# Single substitutions in a nanobody directed at a PepSY domain-containing protein

Target, a PepSY domain-containing protein from Rhodospirillales (possibly a single domain of it): MMTRSIRILAALASLSFAAPAFAADLCKPADGPAKPESEIRAMLEGQGYQIRKIATEDGCIEMKGTDKAGKRAEVYVHPVTGEIVKVK

Starting nanobody (VHH, 116 residues): QVQLVESGGGLVRTGGSLRLSCAASGSNVGRYPMKWYRQAPGLQREWIATIMPNGATHYASSVEGRFTGSRENEETVYLYLNNLEPEDTAVYYCEVNLIEEDVSYWGQGTQVTVSS

This is the structural model for those sequences.
């Protein structure tokens, strides 16, 4: 029985693909239940925001609307703590 | 479809008081915040107060403690101007933004002039 030895010369081209470092979500997971959307709405309205739309973005509740001065605003709220973490 | 009319402006001396009114017409205007702005000659329009549908109020720091906003009803808000100074001389405007349309409606303005 003759075994055929196939020598495969693999040229290892060292293509160093650095995996992209994904940034963590802006709103990181926290202990405890998420606040109801109605509670987040009431808090934002109490600060003078006029809410056009609420959605989820980057682990946050994202509000699009206007601030108390009538300027367009995007407000990111942590769903568990209720803290505003970013305003654009 | 929304119309706003400001009134109550005039000439007053330093330390004087005025009451401005904003009367709005159109469907459901009372569901939206109503805002007061002013514009002095040669300056940009300045936000000064917001009256929320529930009557809560917010003020710019330049007027807080001297100006008081209130909601009379669904269509009418007031702005009480107290301890007026020459720097308060401006045209005062009210505004409502119908957020669903993303459209602001403005009144024609009412002139406030504060003499020394």
């Amino acid at each position: 029985m003759m075994t055929r030895s196939i020598r495969i010369l693999a040229a290892l081209a060292s293509l160093s693909f650095a995996a992209p470092a994904f940034a963590a979500d802006l709103c990181k997971p926290a202990d405890g239940p998420a606040k109801p959307e109605s509670e987040i709405r009431a808090m934002l309205e109490g600060q003078g925001y006029q809410i056009r739309k609420i959605a989820t973005e980057d682990g946050c509740i994202e509000m699009k609307g206007t601030d108390k001065a009538g300027k367009r605003a995007e407000v990111y709220v942590h769903p568990v703590t209720g803290e505003i973490v970013k305003v654009k | 479809q929304v119309q706003l009319v400001e009134s109550g402006g005039g000439l007053v001396r330093t330390g004087g008081s005025l009451r401005l009114s904003c009367a709005a017409s159109g469907s459901n205007v009372g569901r939206y915040p109503m805002k007061w702005y002013r514009q002095a000659p040669g300056l940009q329009r300045e936000w000064i107060a917001t009256i929320m549908p529930n009557g809560a109020t917010h003020y710019a720091s330049s007027v807080e403690g001297r100006f008081t906003g209130s909601r009379e009803n669904e269509e009418t808000v007031y702005l009480y101007l107290n301890n007026l100074e020459p720097e308060d001389t401006a045209v005062y405007y009210c505004e409502v933004n119908l957020i669903e349309e993303d459209v602001s409606y403005w009144g024609q303005g009412t002139q406030v002039t504060v003499s020394s």

Residues are numbered sequentially along each chain, not by an antibody scheme. All structures and binding outcomes described here were computed rather than measured.

The site comprised two stretches of the target. One ran from a helix (E45, G46, Q47) through a loop (G48 to I51) to strand residue R52. The other included a loop (T66 to G70) and the nearby strand residue R72.

In the starting model, the binder met the first stretch with P33 of CDR1, M52 and H58 of CDR2, and N97 and I99 of CDR3. At the second, binder Y37, W47 and T50 formed hydrogen bonds to the target backbone, K35, W47 and H58 lay against the loop, and D102 paired with target R72. Each mutant was made from, and compared with, the best design up to that point, termed the parent sequence.

## I99M

The binder bearing I99M was predicted to engage the target far less tightly than the parent sequence. In CDR3, I99 had rested against target Q50 and R52, whereas the mutant could not be placed reliably on the target. Methionine is also hydrophobic, but its longer, unbranched chain may have fitted this surface poorly. I99 was retained.

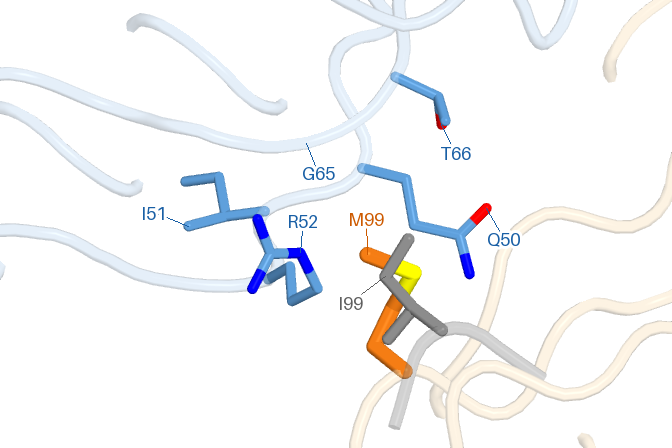
Close-up of I99M, with the old side chain in gray, the new one in orange and target residues, including Q50, I51 and R52, in blue. Each close-up shows one of several predicted models, with close polar atoms joined by dashes; the description keeps to bonds found in a majority of the models.

## M52K

With M52K, the binder was a much weaker predicted hit than the parent sequence. Binder M52 in CDR2 had covered target G48, and no dependable binding mode emerged with lysine. Glycine leaves the backbone exposed to close packing, and a charged group would plausibly be costly to bury there. The substitution was discarded.

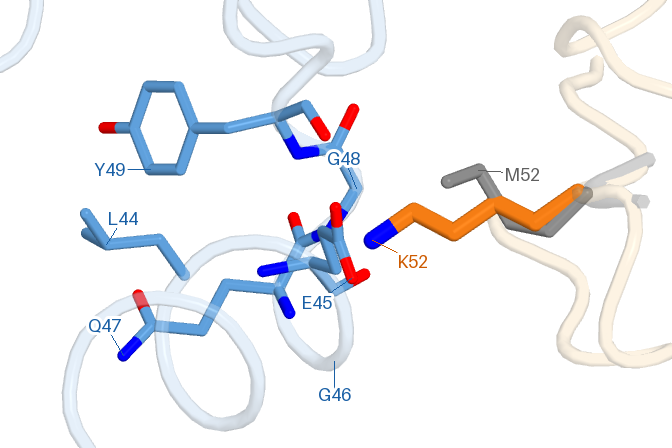
M52K superimposed on the parent pose, beside target residues L44 to Y49.

## M52S

For M52S, the computed call was far worse than the parent sequence. The methionine contact with target G48 gave way to a complex of uncertain geometry. Serine is probably too short to reach that surface; together with the lysine result, this suggested a need for both reach and nonpolar character. Methionine was kept.

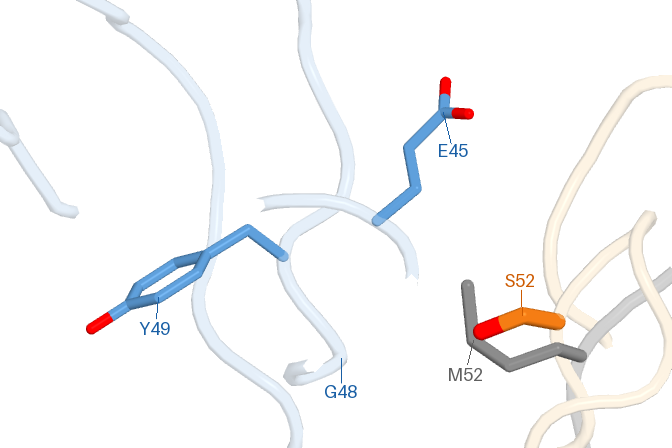
M52S with target E45, G48 and Y49.

## N97Q

On introduction of N97Q, affinity was expected to fall sharply below that of the parent sequence. N97 in CDR3 had formed a hydrogen bond to target Q50 through its backbone, but the mutant had no well-defined position on the target. Glutamine preserves the amide and adds a methylene, so the extra length may have disturbed the approach of the main chain. The parent sequence was unchanged.

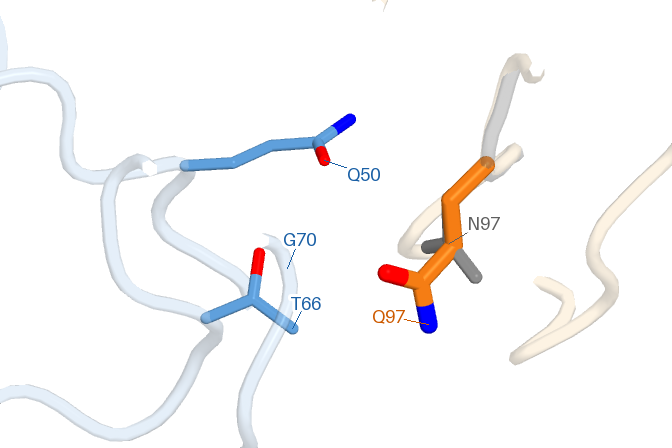
N97Q overlaid on the parent pose, with target Q50, T66 and G70.

## K35Q

Set against the parent sequence, the modelled affinity of the K35Q mutant came out far behind. K35 in CDR1 had lain along target A69 and G70; the contacts of glutamine could not be assigned with confidence. Lysine had no salt bridge to the target, so the loss may reflect its long aliphatic segment, although a role for charge could not be excluded. K35 was retained.

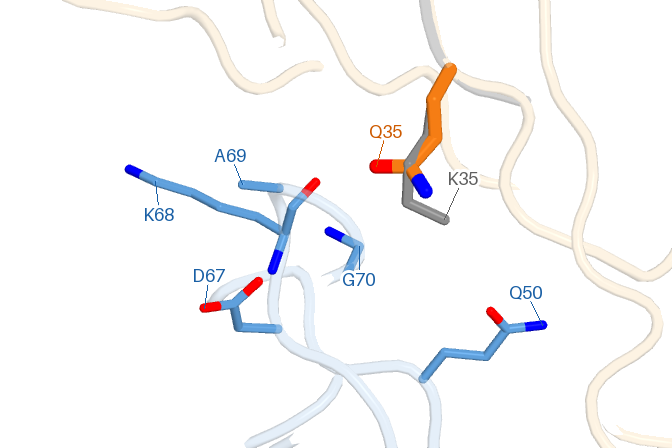
K35Q placed on the parent pose, with target Q50 and D67 to G70.

## I99Q

The binder carrying I99Q was predicted to hold the target much less tightly than the parent sequence. Isoleucine had supplied a nonpolar surface to target Q50 and R52, and no trustworthy complex was obtained with glutamine. Although both target residues are polar, their methylene groups can support hydrophobic packing, which a flexible amide side chain would probably serve less well. The substitution was rejected.

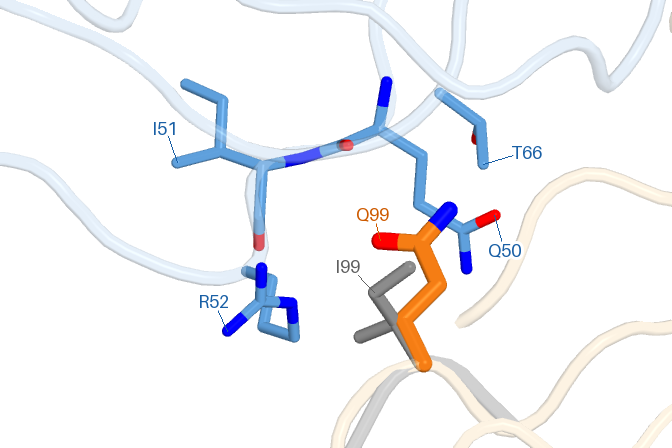
I99Q superimposed on the parent pose, with target Q50, I51, R52 and T66.

## I99A

I99A gave a far weaker computed hit than the parent sequence. With the side chain that had met target Q50 and R52 cut back to a methyl group, the binder's placement became uncertain. Nonpolar character alone was apparently insufficient without the volume to fill this space. Isoleucine was kept.

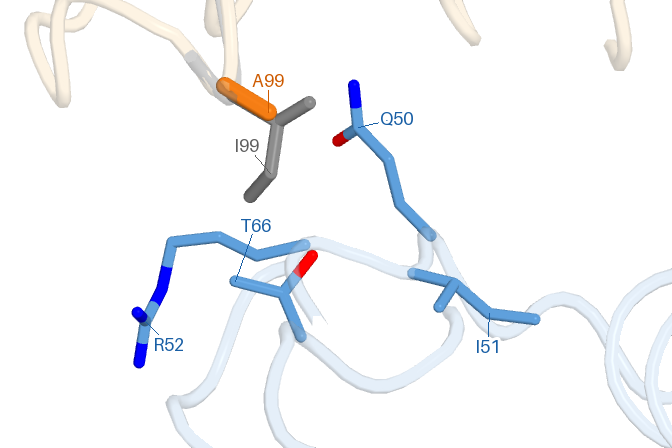
I99A overlaid on the parent pose, with target Q50, I51, R52 and T66.

## K35F

The prediction for K35F was much worse than for the parent sequence. Lysine had contacted target A69 and G70, whereas phenylalanine yielded no convincing arrangement of the two proteins. A rigid ring may be unable to follow the loop as lysine did. Both this substitution and K35Q removed a positive charge, so shape and charge remained unseparated. K35 stayed in place.

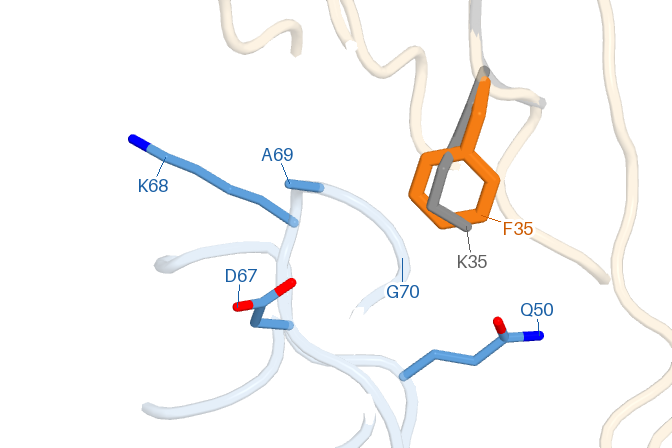
K35F placed on the parent pose, with target Q50 and D67 to G70.

## H58L

With H58L, affinity was expected to decrease greatly relative to the parent sequence. H58 in CDR2 had bridged both stretches of the site, touching target Q47, G48 and K68, but the mutant could not be positioned with confidence. The branched side chain of leucine may have matched this surface less well than the imidazole. The substitution was not carried forward.

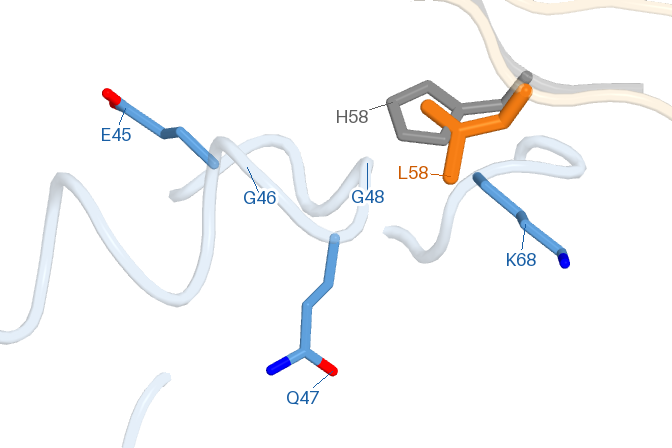
H58L with target E45 to G48 and K68.

## I99V

The computed affinity of the I99V mutant fell far short of that of the parent sequence. No reliable model showed whether valine kept the contacts with target Q50 and R52. Valine retains β-branching and lacks only one carbon, so this result, with those for methionine, glutamine and alanine, suggested a close requirement for the size and shape of isoleucine. I99 was again retained.

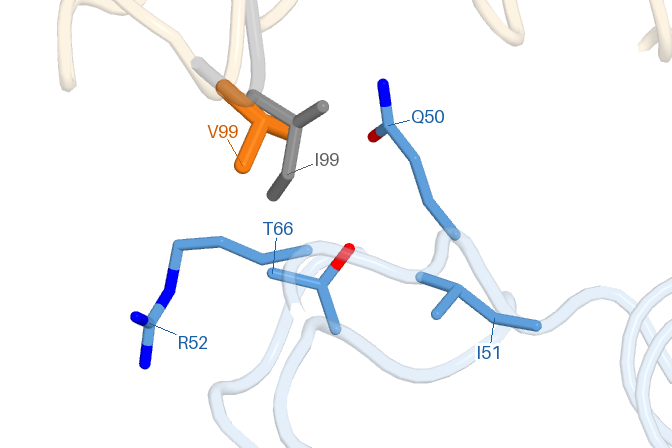
I99V superimposed on the parent pose, with target Q50, I51, R52 and T66.

## D102H

The binder bearing D102H was predicted to engage the target far more weakly than the parent sequence. D102 in CDR3 had formed a salt bridge with target R72, and the mutant's binding mode was unresolved. Histidine offers no negative charge to the guanidinium group, making loss of the ion pair the likely cause. Aspartate was kept.

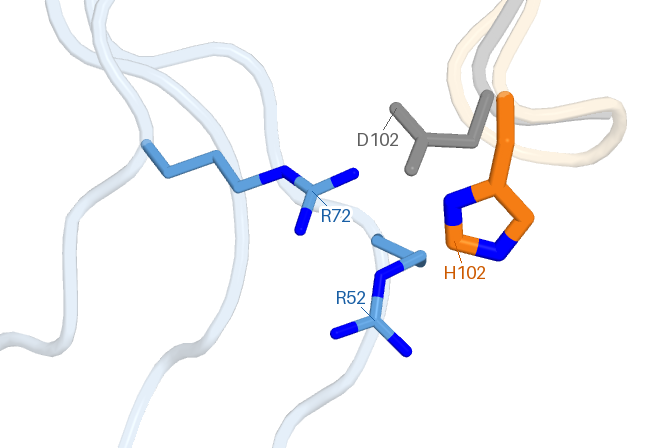
D102H overlaid on the parent pose, with target R52 and R72.

## H58F

With H58F, the binder was a stronger predicted hit than the parent sequence. Phenylalanine preserved the histidine contacts with target Q47, G48 and K68, and also reached G46 in the helix. Given the result with leucine, hydrophobicity alone was an unlikely explanation. A flat ring appeared to suit this glycine-rich surface, and a larger, less polar ring may have covered it better. The H58F mutant became the parent sequence.

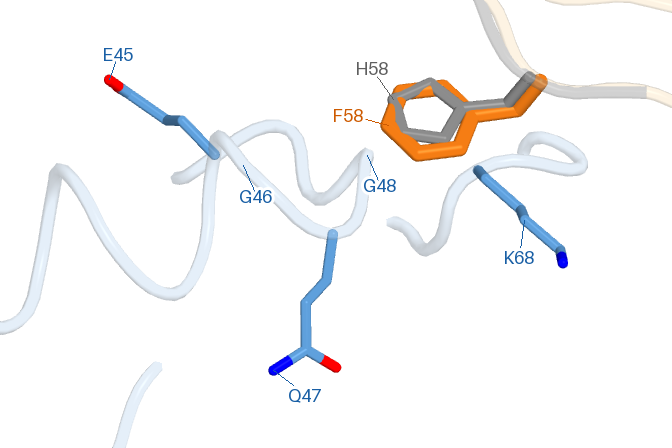
H58F with target E45 to G48 and K68.

## R31I

For R31I, the computed call was no appreciable difference from the parent sequence, which now carried H58F. Neither arginine nor isoleucine at this CDR1 position made a persistent contact with the target, which probably explains why so large a chemical change was tolerated. The substitution was not adopted.

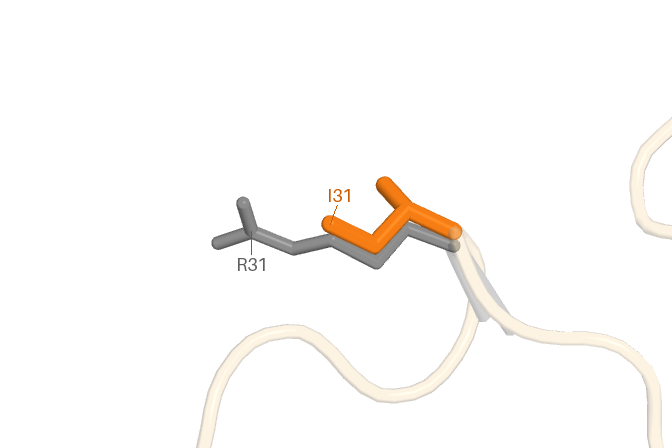
R31I, with no target residue near enough to be drawn.

## Y32I

On introduction of Y32I, affinity was expected to decrease relative to the parent sequence. This CDR1 residue only grazed target Q50, whether as tyrosine or isoleucine, while elsewhere binder F58 lost its contact with target G46. The local contacts did not explain the decline, although tyrosine may have helped to shape CDR1. Y32 was retained.

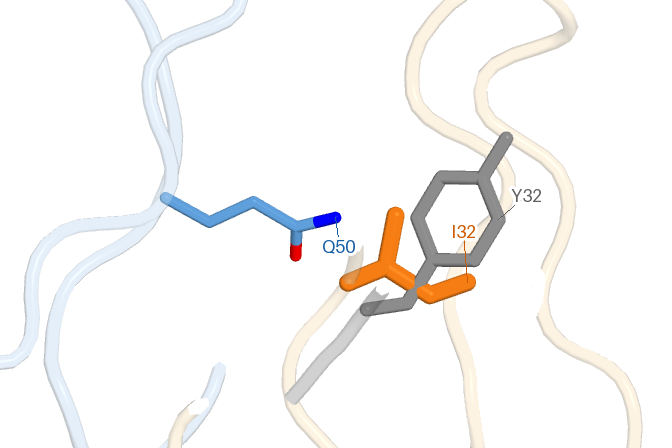
Y32I with target Q50.

## N97L

Set against the parent sequence, the modelled affinity of the N97L mutant came out ahead. Leucine kept the hydrogen bond from the binder backbone to target Q50 and added no new contact, so the contacts did not account for the gain. Leucine resembles asparagine in length and branching, unlike the longer glutamine, and may have occupied the same space at a lower desolvation cost. Binder F58 no longer touched target G46, suggesting that this contact was dispensable. N97L joined H58F in the parent sequence.

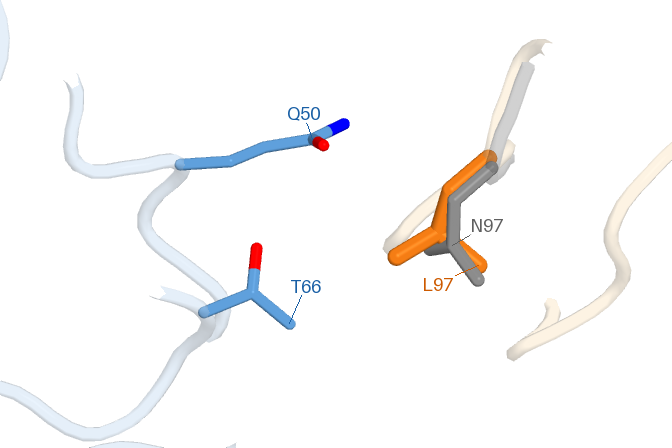
N97L with target Q50 and T66.

## P33E

The binder carrying P33E was predicted to hold the target much less tightly than the H58F/N97L parent sequence. P33 in CDR1 had sat against target Q50, and no credible complex was found with glutamate. Replacing a compact ring with a flexible, charged side chain may have both spoiled that packing and loosened the loop. Proline was kept.

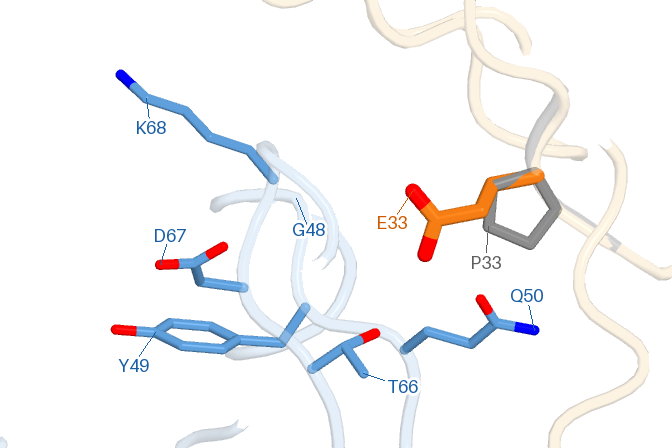
P33E placed on the parent pose, with target G48 to Q50 and T66 to K68.

## Final design: H58F/N97L

The best design overall carried H58F/N97L: QVQLVESGGGLVRTGGSLRLSCAASGSNVGRYPMKWYRQAPGLQREWIATIMPNGATFYASSVEGRFTGSRENEETVYLYLNNLEPEDTAVYYCEVLLIEEDVSYWGQGTQVTVSS

Its predicted binding was far better than that of the starting nanobody, although the interface was modelled with only moderate confidence. The same binder positions met the same target residues as at the start, suggesting that the gain lay in better-suited side chains within an existing footprint.

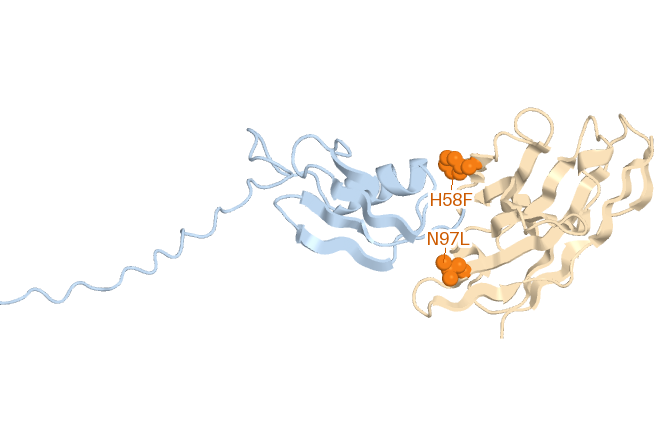
The whole final complex, with the target in pale blue, the binder in pale orange and the substituted side chains F58 and L97 as orange spheres.

## What the target wants from a binder

The predictions favored close, largely nonpolar packing along target Q47 to R52. On the binder, this meant an aromatic ring at position 58, with phenylalanine preferred to histidine, methionine at 52 over target G48, proline at 33 against target Q50, and isoleucine at 99 against target Q50 and R52. At binder position 97, where the backbone made the hydrogen bond, leucine was the most favorable residue tried.

On the other stretch, the predictions favored binder K35 alongside target A69 and G70, and the negative charge of binder D102 opposite target R72. Binder framework residue Y37 was hydrogen-bonded to the backbone of target A69, and binder W47 and T50 to that of target K68. These positions were not varied, so their importance was inferred from the model alone.

The predictions argued against charged or small polar side chains at binder position 52, leucine at 58, glutamine at 97, glutamate at 33, glutamine or phenylalanine at 35, and histidine at 102. Even conservative replacements of I99 were strongly disfavored. Isoleucine was also disfavored at 32, less severely, whereas at 31, which lacked a lasting target contact, it was tolerated without predicted benefit.